# Exploring a minibinder for a CENP-V/GFA domain-containing protein

The target is a bacterial CENP-V/GFA domain-containing protein.

Target sequence: MTIDTTGKYWVGTHPLDIKAYLRAYVEGMPISAFRLAQCSCSSVDFRVEADADEGCVRRSCARCSTAHFVCDSEEYSAEAELKPWRCKCRSDQANIGVGFSLHDSGDVRWLYVGLRCRKCGTLGCIADWQVKYAPSGHLQDAV

Starting minibinder sequence: ISRRLFAELDKEFQEILKENPDREEAKREIWEELKEMGLSEEDRKEFIFHFVVRVNNEDRQPFQ

All the structures here are computer models of the binder with its target, and every outcome is a prediction from those models, not a measurement.

## 1. F49→H

What happens when F49, in the binder's third helix, becomes histidine?

Result: The variant is predicted to bind more weakly than the starting design, which stays in place. F49 lies against target V26, G28 and M29. Histidine keeps G28 and M29 and hydrogen bonds to the G28 backbone, but it loses V26, while binder V53 loses its contact with target Y25. Despite a few new contacts elsewhere, a smaller, polar ring seems to cover this largely nonpolar patch less well.

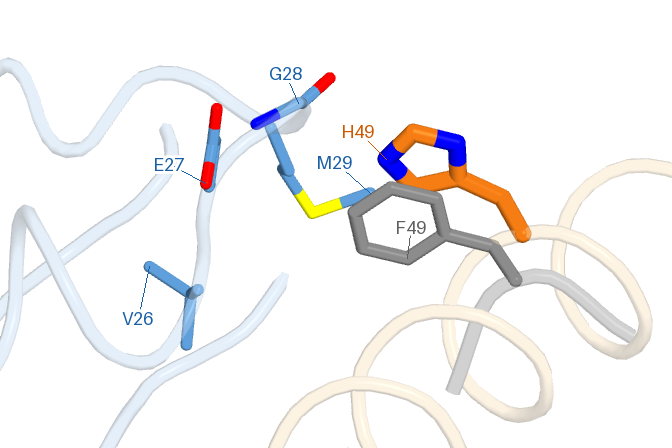
F49→H beside target V26, E27, G28 and M29, with the old side chain in gray, the new one in orange and target residues in blue. Each close-up shows one of several predicted models, with close polar atoms joined by dashes; the text counts only contacts that most of the models share.

## 2. D59→A

How does the binder respond to D59→A, near the end of helix 3?

Result: Binding is predicted to be weaker than for the starting design, so D59 stays. Aspartate and alanine both only graze target K8 and Y9. The mutation removes a negative charge, but the contacts do not explain the outcome.

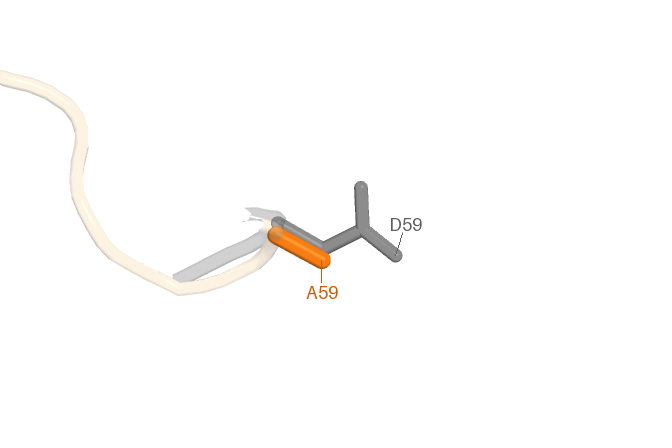
D59→A, with no target residue near enough to be drawn.

## 3. E46→W

What does E46→W, in helix 3, do to binding?

Result: This variant is predicted to bind more weakly than the starting design and is set aside. E46 forms a salt bridge with target R109. Tryptophan rests against R109 and M29 but cannot pair with the charge, and binder H50 loses its own contact with M29. The added bulk probably does not repay the lost salt bridge.

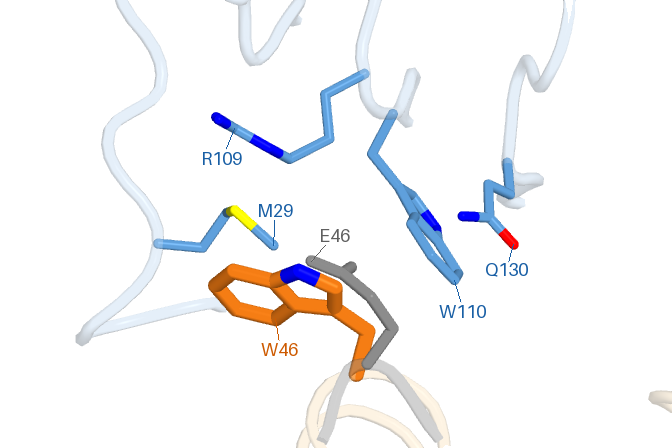
E46→W with target M29, R109, W110 and Q130.

## 4. V53→A and F63→L

What follows from combining V53→A in helix 3 with F63→L in the binder's tail loop?

Result: The pair is predicted to bind much more weakly than the starting design, and neither mutation is kept. In that design, V53 touches target Y25, and F63 sits among target W85, L115, T122, L123 and G124. The variant cannot be placed reliably on the target, so its contacts are unknown. Both mutations shrink a hydrophobic side chain, and this variant alone cannot separate their effects.

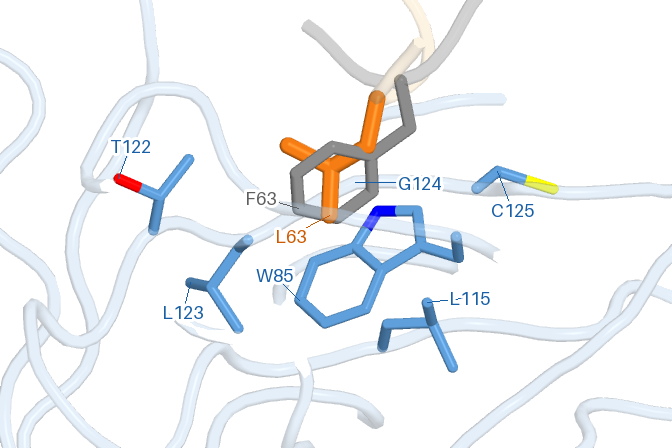
F63→L with target W85, L115, T122, L123, G124 and C125.

## 5. Q61→N

What if Q61, in the tail loop, is shortened to asparagine?

Result: The variant is predicted to bind more tightly and becomes the best design so far. Q61 hydrogen bonds to the backbone of target C125. Asparagine preserves that bond and also nestles against target Y25 and C125. Nearby, binder R60 gains a hydrogen bond to the target's A24 backbone, while binder P62 leaves target T122 and G124. An amide shorter by one carbon may seat the tail more snugly against this strand.

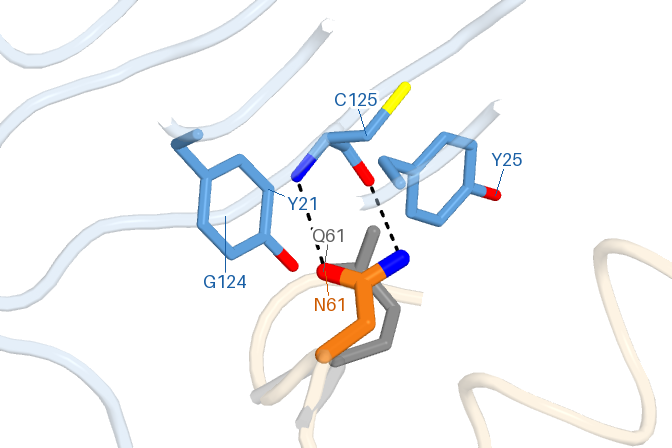
Q61→N with target Y21, Y25, G124 and C125.

## 6. K11→Y and F49→Y

How does the design fare with K11→Y in helix 1 and F49→Y in helix 3?

Result: Binding is predicted to be much weaker than for the best design so far, which carries only Q61→N and remains the reference. K11's salt bridge with target D53 disappears, and Y11 finds no lasting partner. Y49 hydrogen bonds to the target backbone at V26, E27 and M29, but of phenylalanine's packing it keeps only M29. Binder R3, H50 and R60 also lose hydrogen bonds. The lost charge pair, the lost packing or both could be responsible.

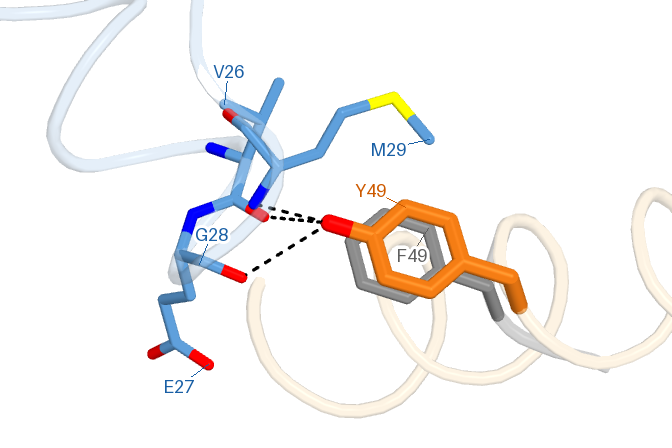
F49→Y with target V26, E27, G28 and M29.

## 7. R4→T and R60→W

What is the effect of R4→T in helix 1 together with R60→W at the end of helix 3?

Result: The variant is predicted to bind much more weakly than the best design so far, so both arginines stay. R4 forms salt bridges with target D51 and E54 and a backbone hydrogen bond with D53, whereas threonine offers just a hydrogen bond to E54. W60 spreads over target W10, Y21, A24 and Y25 but gives up R60's hydrogen bonds to Y21 and A24. Broader aromatic contact does not rescue the pair, though neither mutation can be singled out.

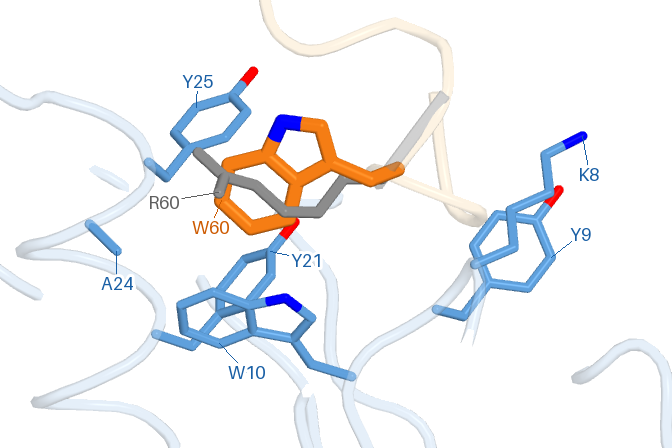
R60→W with target K8, Y9, W10, Y21, A24 and Y25.

## 8. R3→E and R54→A

What happens with R3→E in helix 1 and R54→A in helix 3?

Result: Together they are predicted to bind much more weakly than the best design so far and are dropped. R3 forms a salt bridge with target D72, lies along E54, Y76 and W129, and hydrogen bonds to the Q130 backbone. Binder R54 pairs with target D128. The variant yields no trustworthy arrangement on the target. Reversing one charge and removing another plausibly leaves these acidic sites without partners, but each mutation's share is unknown.

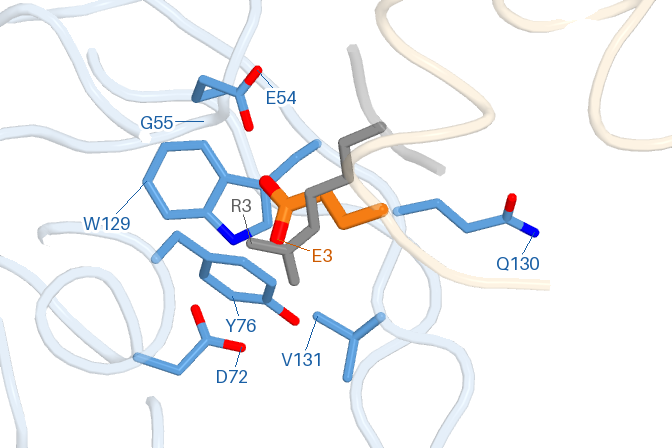
R3→E with target E54, G55, D72, Y76, W129, Q130 and V131.

## 9. R4→A

How does R4→A in helix 1 affect the design?

Result: The variant is predicted to bind more weakly than the best design so far, and R4 is retained. Alanine merely brushes target D53 and E54, losing the salt bridges with D51 and E54 and the backbone bond with D53. Because this mutation comes alone, it suggests that a long, positive side chain is useful beside this acidic stretch.

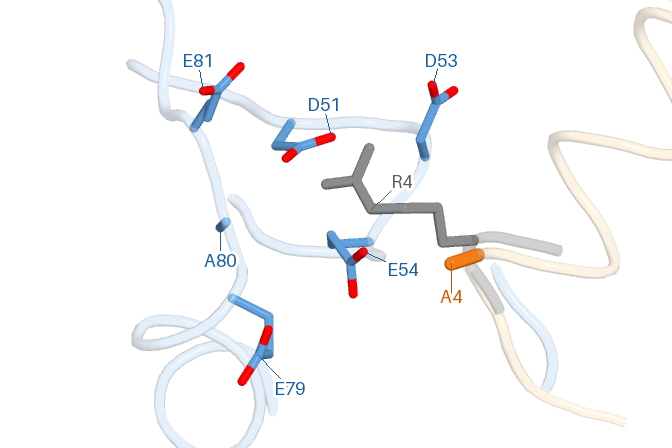
R4→A with target D51, D53, E54, E79, A80 and E81.

## 10. D59→E and P62→Y

What comes of pairing D59→E in helix 3 with P62→Y in the tail?

Result: Predicted binding is much weaker than for the best design so far, and neither mutation goes forward. Like aspartate, E59 hardly reaches target K8 and Y9. Y62 keeps proline's contact with target Y9, adds C87, K88 and T122, and hydrogen bonds to the C89 backbone. These gains do not explain the outcome. Proline's rigidity may help shape the tail, but D59→E could also contribute.

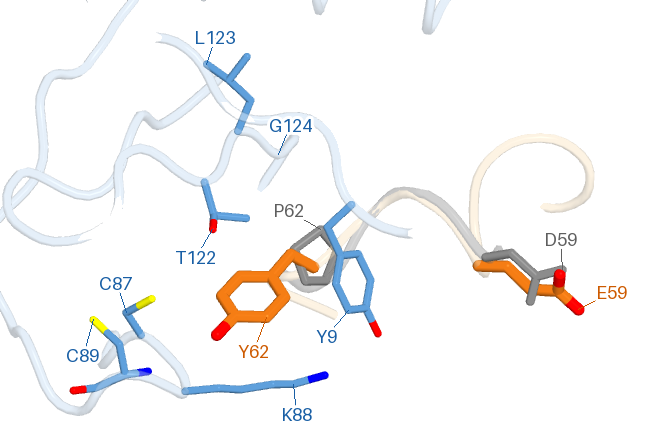
P62→Y and D59→E with target Y9, C87, K88, C89, T122, L123 and G124.

## 11. R4→N

What if position 4, in helix 1, carries asparagine?

Result: This variant is predicted to bind more weakly than the best design so far, so R4 remains. Asparagine hydrogen bonds to target E54 but forms neither of arginine's salt bridges. Elsewhere, binder R3 and H50 lose hydrogen bonds to target Q130 and W110. Taken with R4→A, this suggests that a short neutral side chain, even a polar one, is a poor substitute for arginine here.

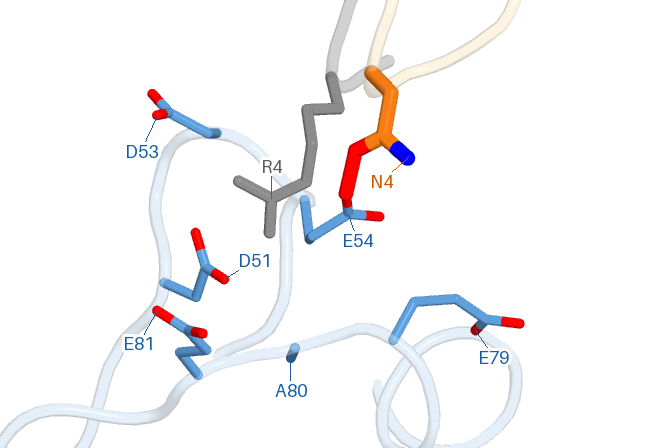
R4→N with target D51, D53, E54, E79, A80 and E81.

## 12. F49→M

How does the binder do with F49→M in helix 3?

Result: It is predicted to bind more weakly than the best design so far, and F49 stays. Methionine touches target M29 but misses V26 and G28, and binder V53 again loses target Y25. New hydrogen bonds from binder H50 to target D128 and from binder N61 to target Y25 do not make up the difference. Hydrophobicity alone seems insufficient, since a flexible chain lacks the broad face of a phenyl ring.

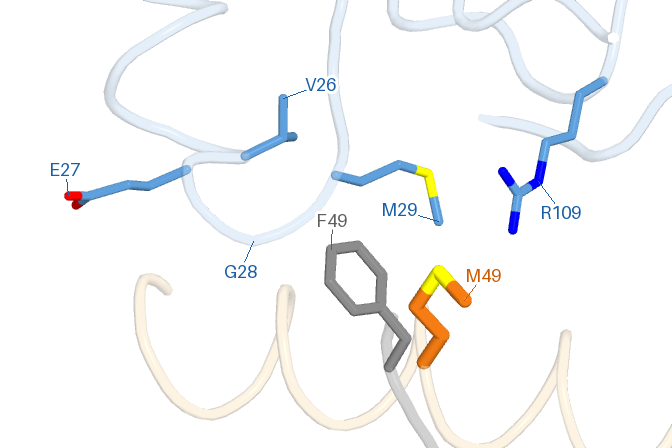
F49→M with target V26, E27, G28, M29 and R109.

## 13. R3→D

What does R3→D do at the start of helix 1?

Result: The variant is predicted to bind much more weakly than the best design so far and is discarded. Aspartate loses the salt bridge with target D72, the packing along E54, Y76 and W129, and the bond to Q130, leaving only faint contact with Y76 and K132. Neighboring binder R4 also loses its links to target D51, D53 and E54. A short, negative side chain is probably repelled here, loosening this end of the helix. That also fits the variant containing R3→E.

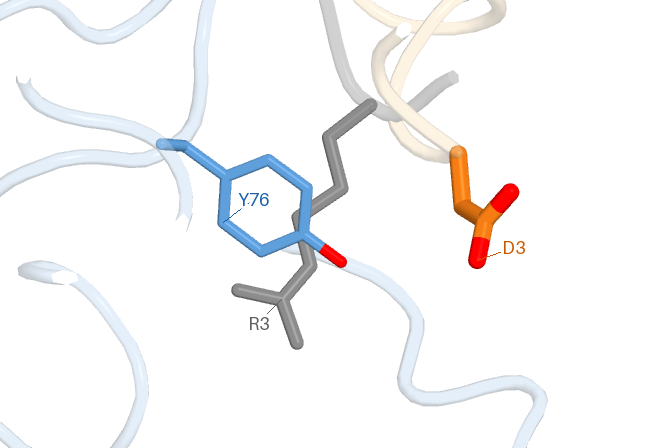
R3→D with target Y76, the old binder overlaid on the new pose.

## 14. E46→D and F63→H

What happens when E46→D in helix 3 accompanies F63→H in the tail?

Result: Binding is predicted to be weaker than for the best design so far, which is left unchanged. D46 maintains the salt bridge with target R109. H63 keeps most of phenylalanine's neighbors, including target W85, L115 and I126, loses L123, and adds hydrogen bonds to W85 and the T122 backbone. Binder F49 also slips off target V26. Placing a polar ring in a mostly hydrophobic pocket may be costly, though this variant does not isolate that change.

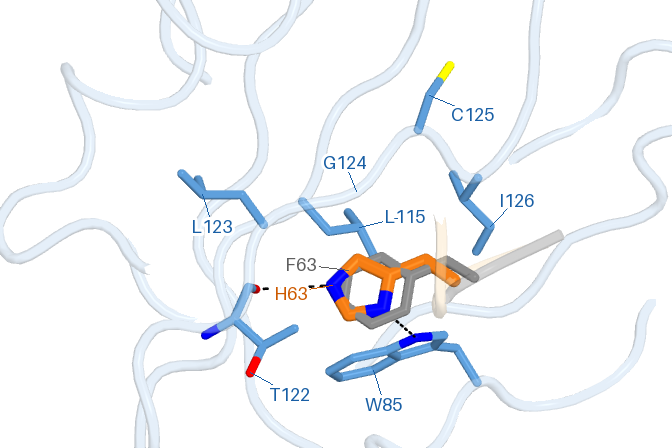
F63→H with target W85, L115, T122, L123, G124, C125 and I126.

## 15. F49→I

What is the effect of F49→I in helix 3?

Result: The variant is predicted to bind more weakly than the best design so far and is not kept. Isoleucine only skims target M29 and R109, giving up phenylalanine's close fit with V26, G28 and M29. Its branched side chain apparently cannot span the patch. Every replacement tried at this position loses contact between the side chain's carbon surface and V26, which suggests that phenylalanine's shape matters.

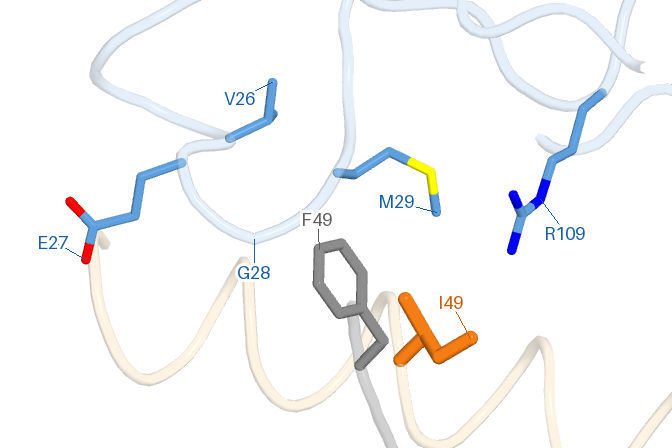
F49→I with target V26, E27, G28, M29 and R109.

## 16. E46→D and F63→L

What happens when E46→D in helix 3 accompanies F63→L in the tail?

Result: The variant is predicted to bind more tightly than the best design so far, and both mutations are adopted. D46 retains the salt bridge with target R109. L63 fits against target W85, L115, G124, C125 and I126, releasing T122 and L123. Binder D43 gains a hydrogen bond to target Q130 and binder F47 meets target W110, while binder R3 and R60 lose hydrogen bonds to target Q130 and Y21.

This variant differs from variant 14 only at position 63, so leucine is favored over histidine, probably because the pocket is largely nonpolar. The gain over the E46 and F63 design cannot be assigned to either mutation alone. Leucine's acceptance here also casts suspicion on V53→A in variant 4, although the backgrounds differ.

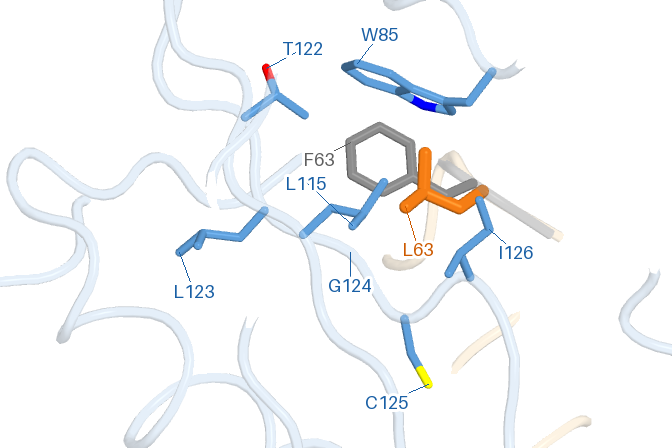
F63→L with target W85, L115, T122, L123, G124, C125 and I126.

## The final design

The best design overall carries E46→D, Q61→N and F63→L. It is predicted to bind much more tightly than the starting design, and its interface is modeled with confidence.

Final sequence: ISRRLFAELDKEFQEILKENPDREEAKREIWEELKEMGLSEEDRKDFIFHFVVRVNNEDRNPLQ

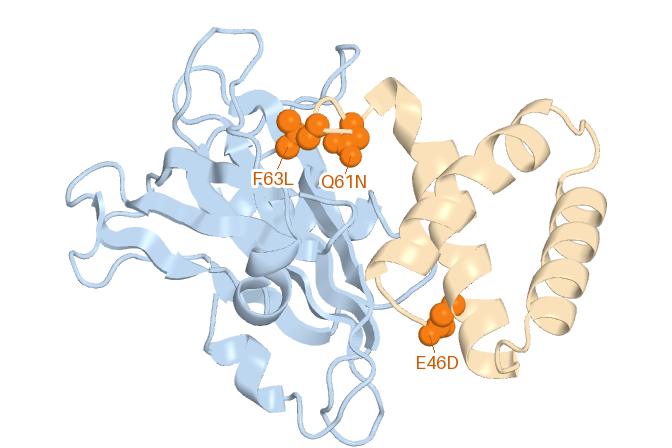
The whole final complex, with the target in pale blue, the binder in pale orange and the side chains that differ from the start as orange spheres.

## What this target wants from a binder

On helix 1, the predictions favor positive side chains facing the target's acidic residues: R3 with D72, R4 with E54 and K11 with D53. Position 3 looks especially sensitive, and its arginine also lies along target Y76 and W129.

On helix 3, they favor an acid at 46 for target R109 and phenylalanine at 49 for target V26, G28 and M29. The final model also places binder V53 against target Y25 and V26, H50 against M29, W110 and Y112, and R60 against W10. Binder D43 and R54 pair with target K132 and D128. These latter positions are not tested individually, so their roles are less certain.

In the tail, the predictions favor asparagine at 61, bonded to the target's C125 backbone, and a nonpolar residue at 63 beside target W85, L115 and I126. Leucine paired with D46 does best there.

They disfavor an acid at 3, short neutral residues at 4, tryptophan at 46, and histidine, methionine or isoleucine at 49. Alanine at 59 also fares poorly, for no visible reason. Extra contacts are no guarantee, as every variant that introduces tryptophan or tyrosine is predicted to bind more weakly, while the retained mutations all shrink a side chain and preserve its chemical character.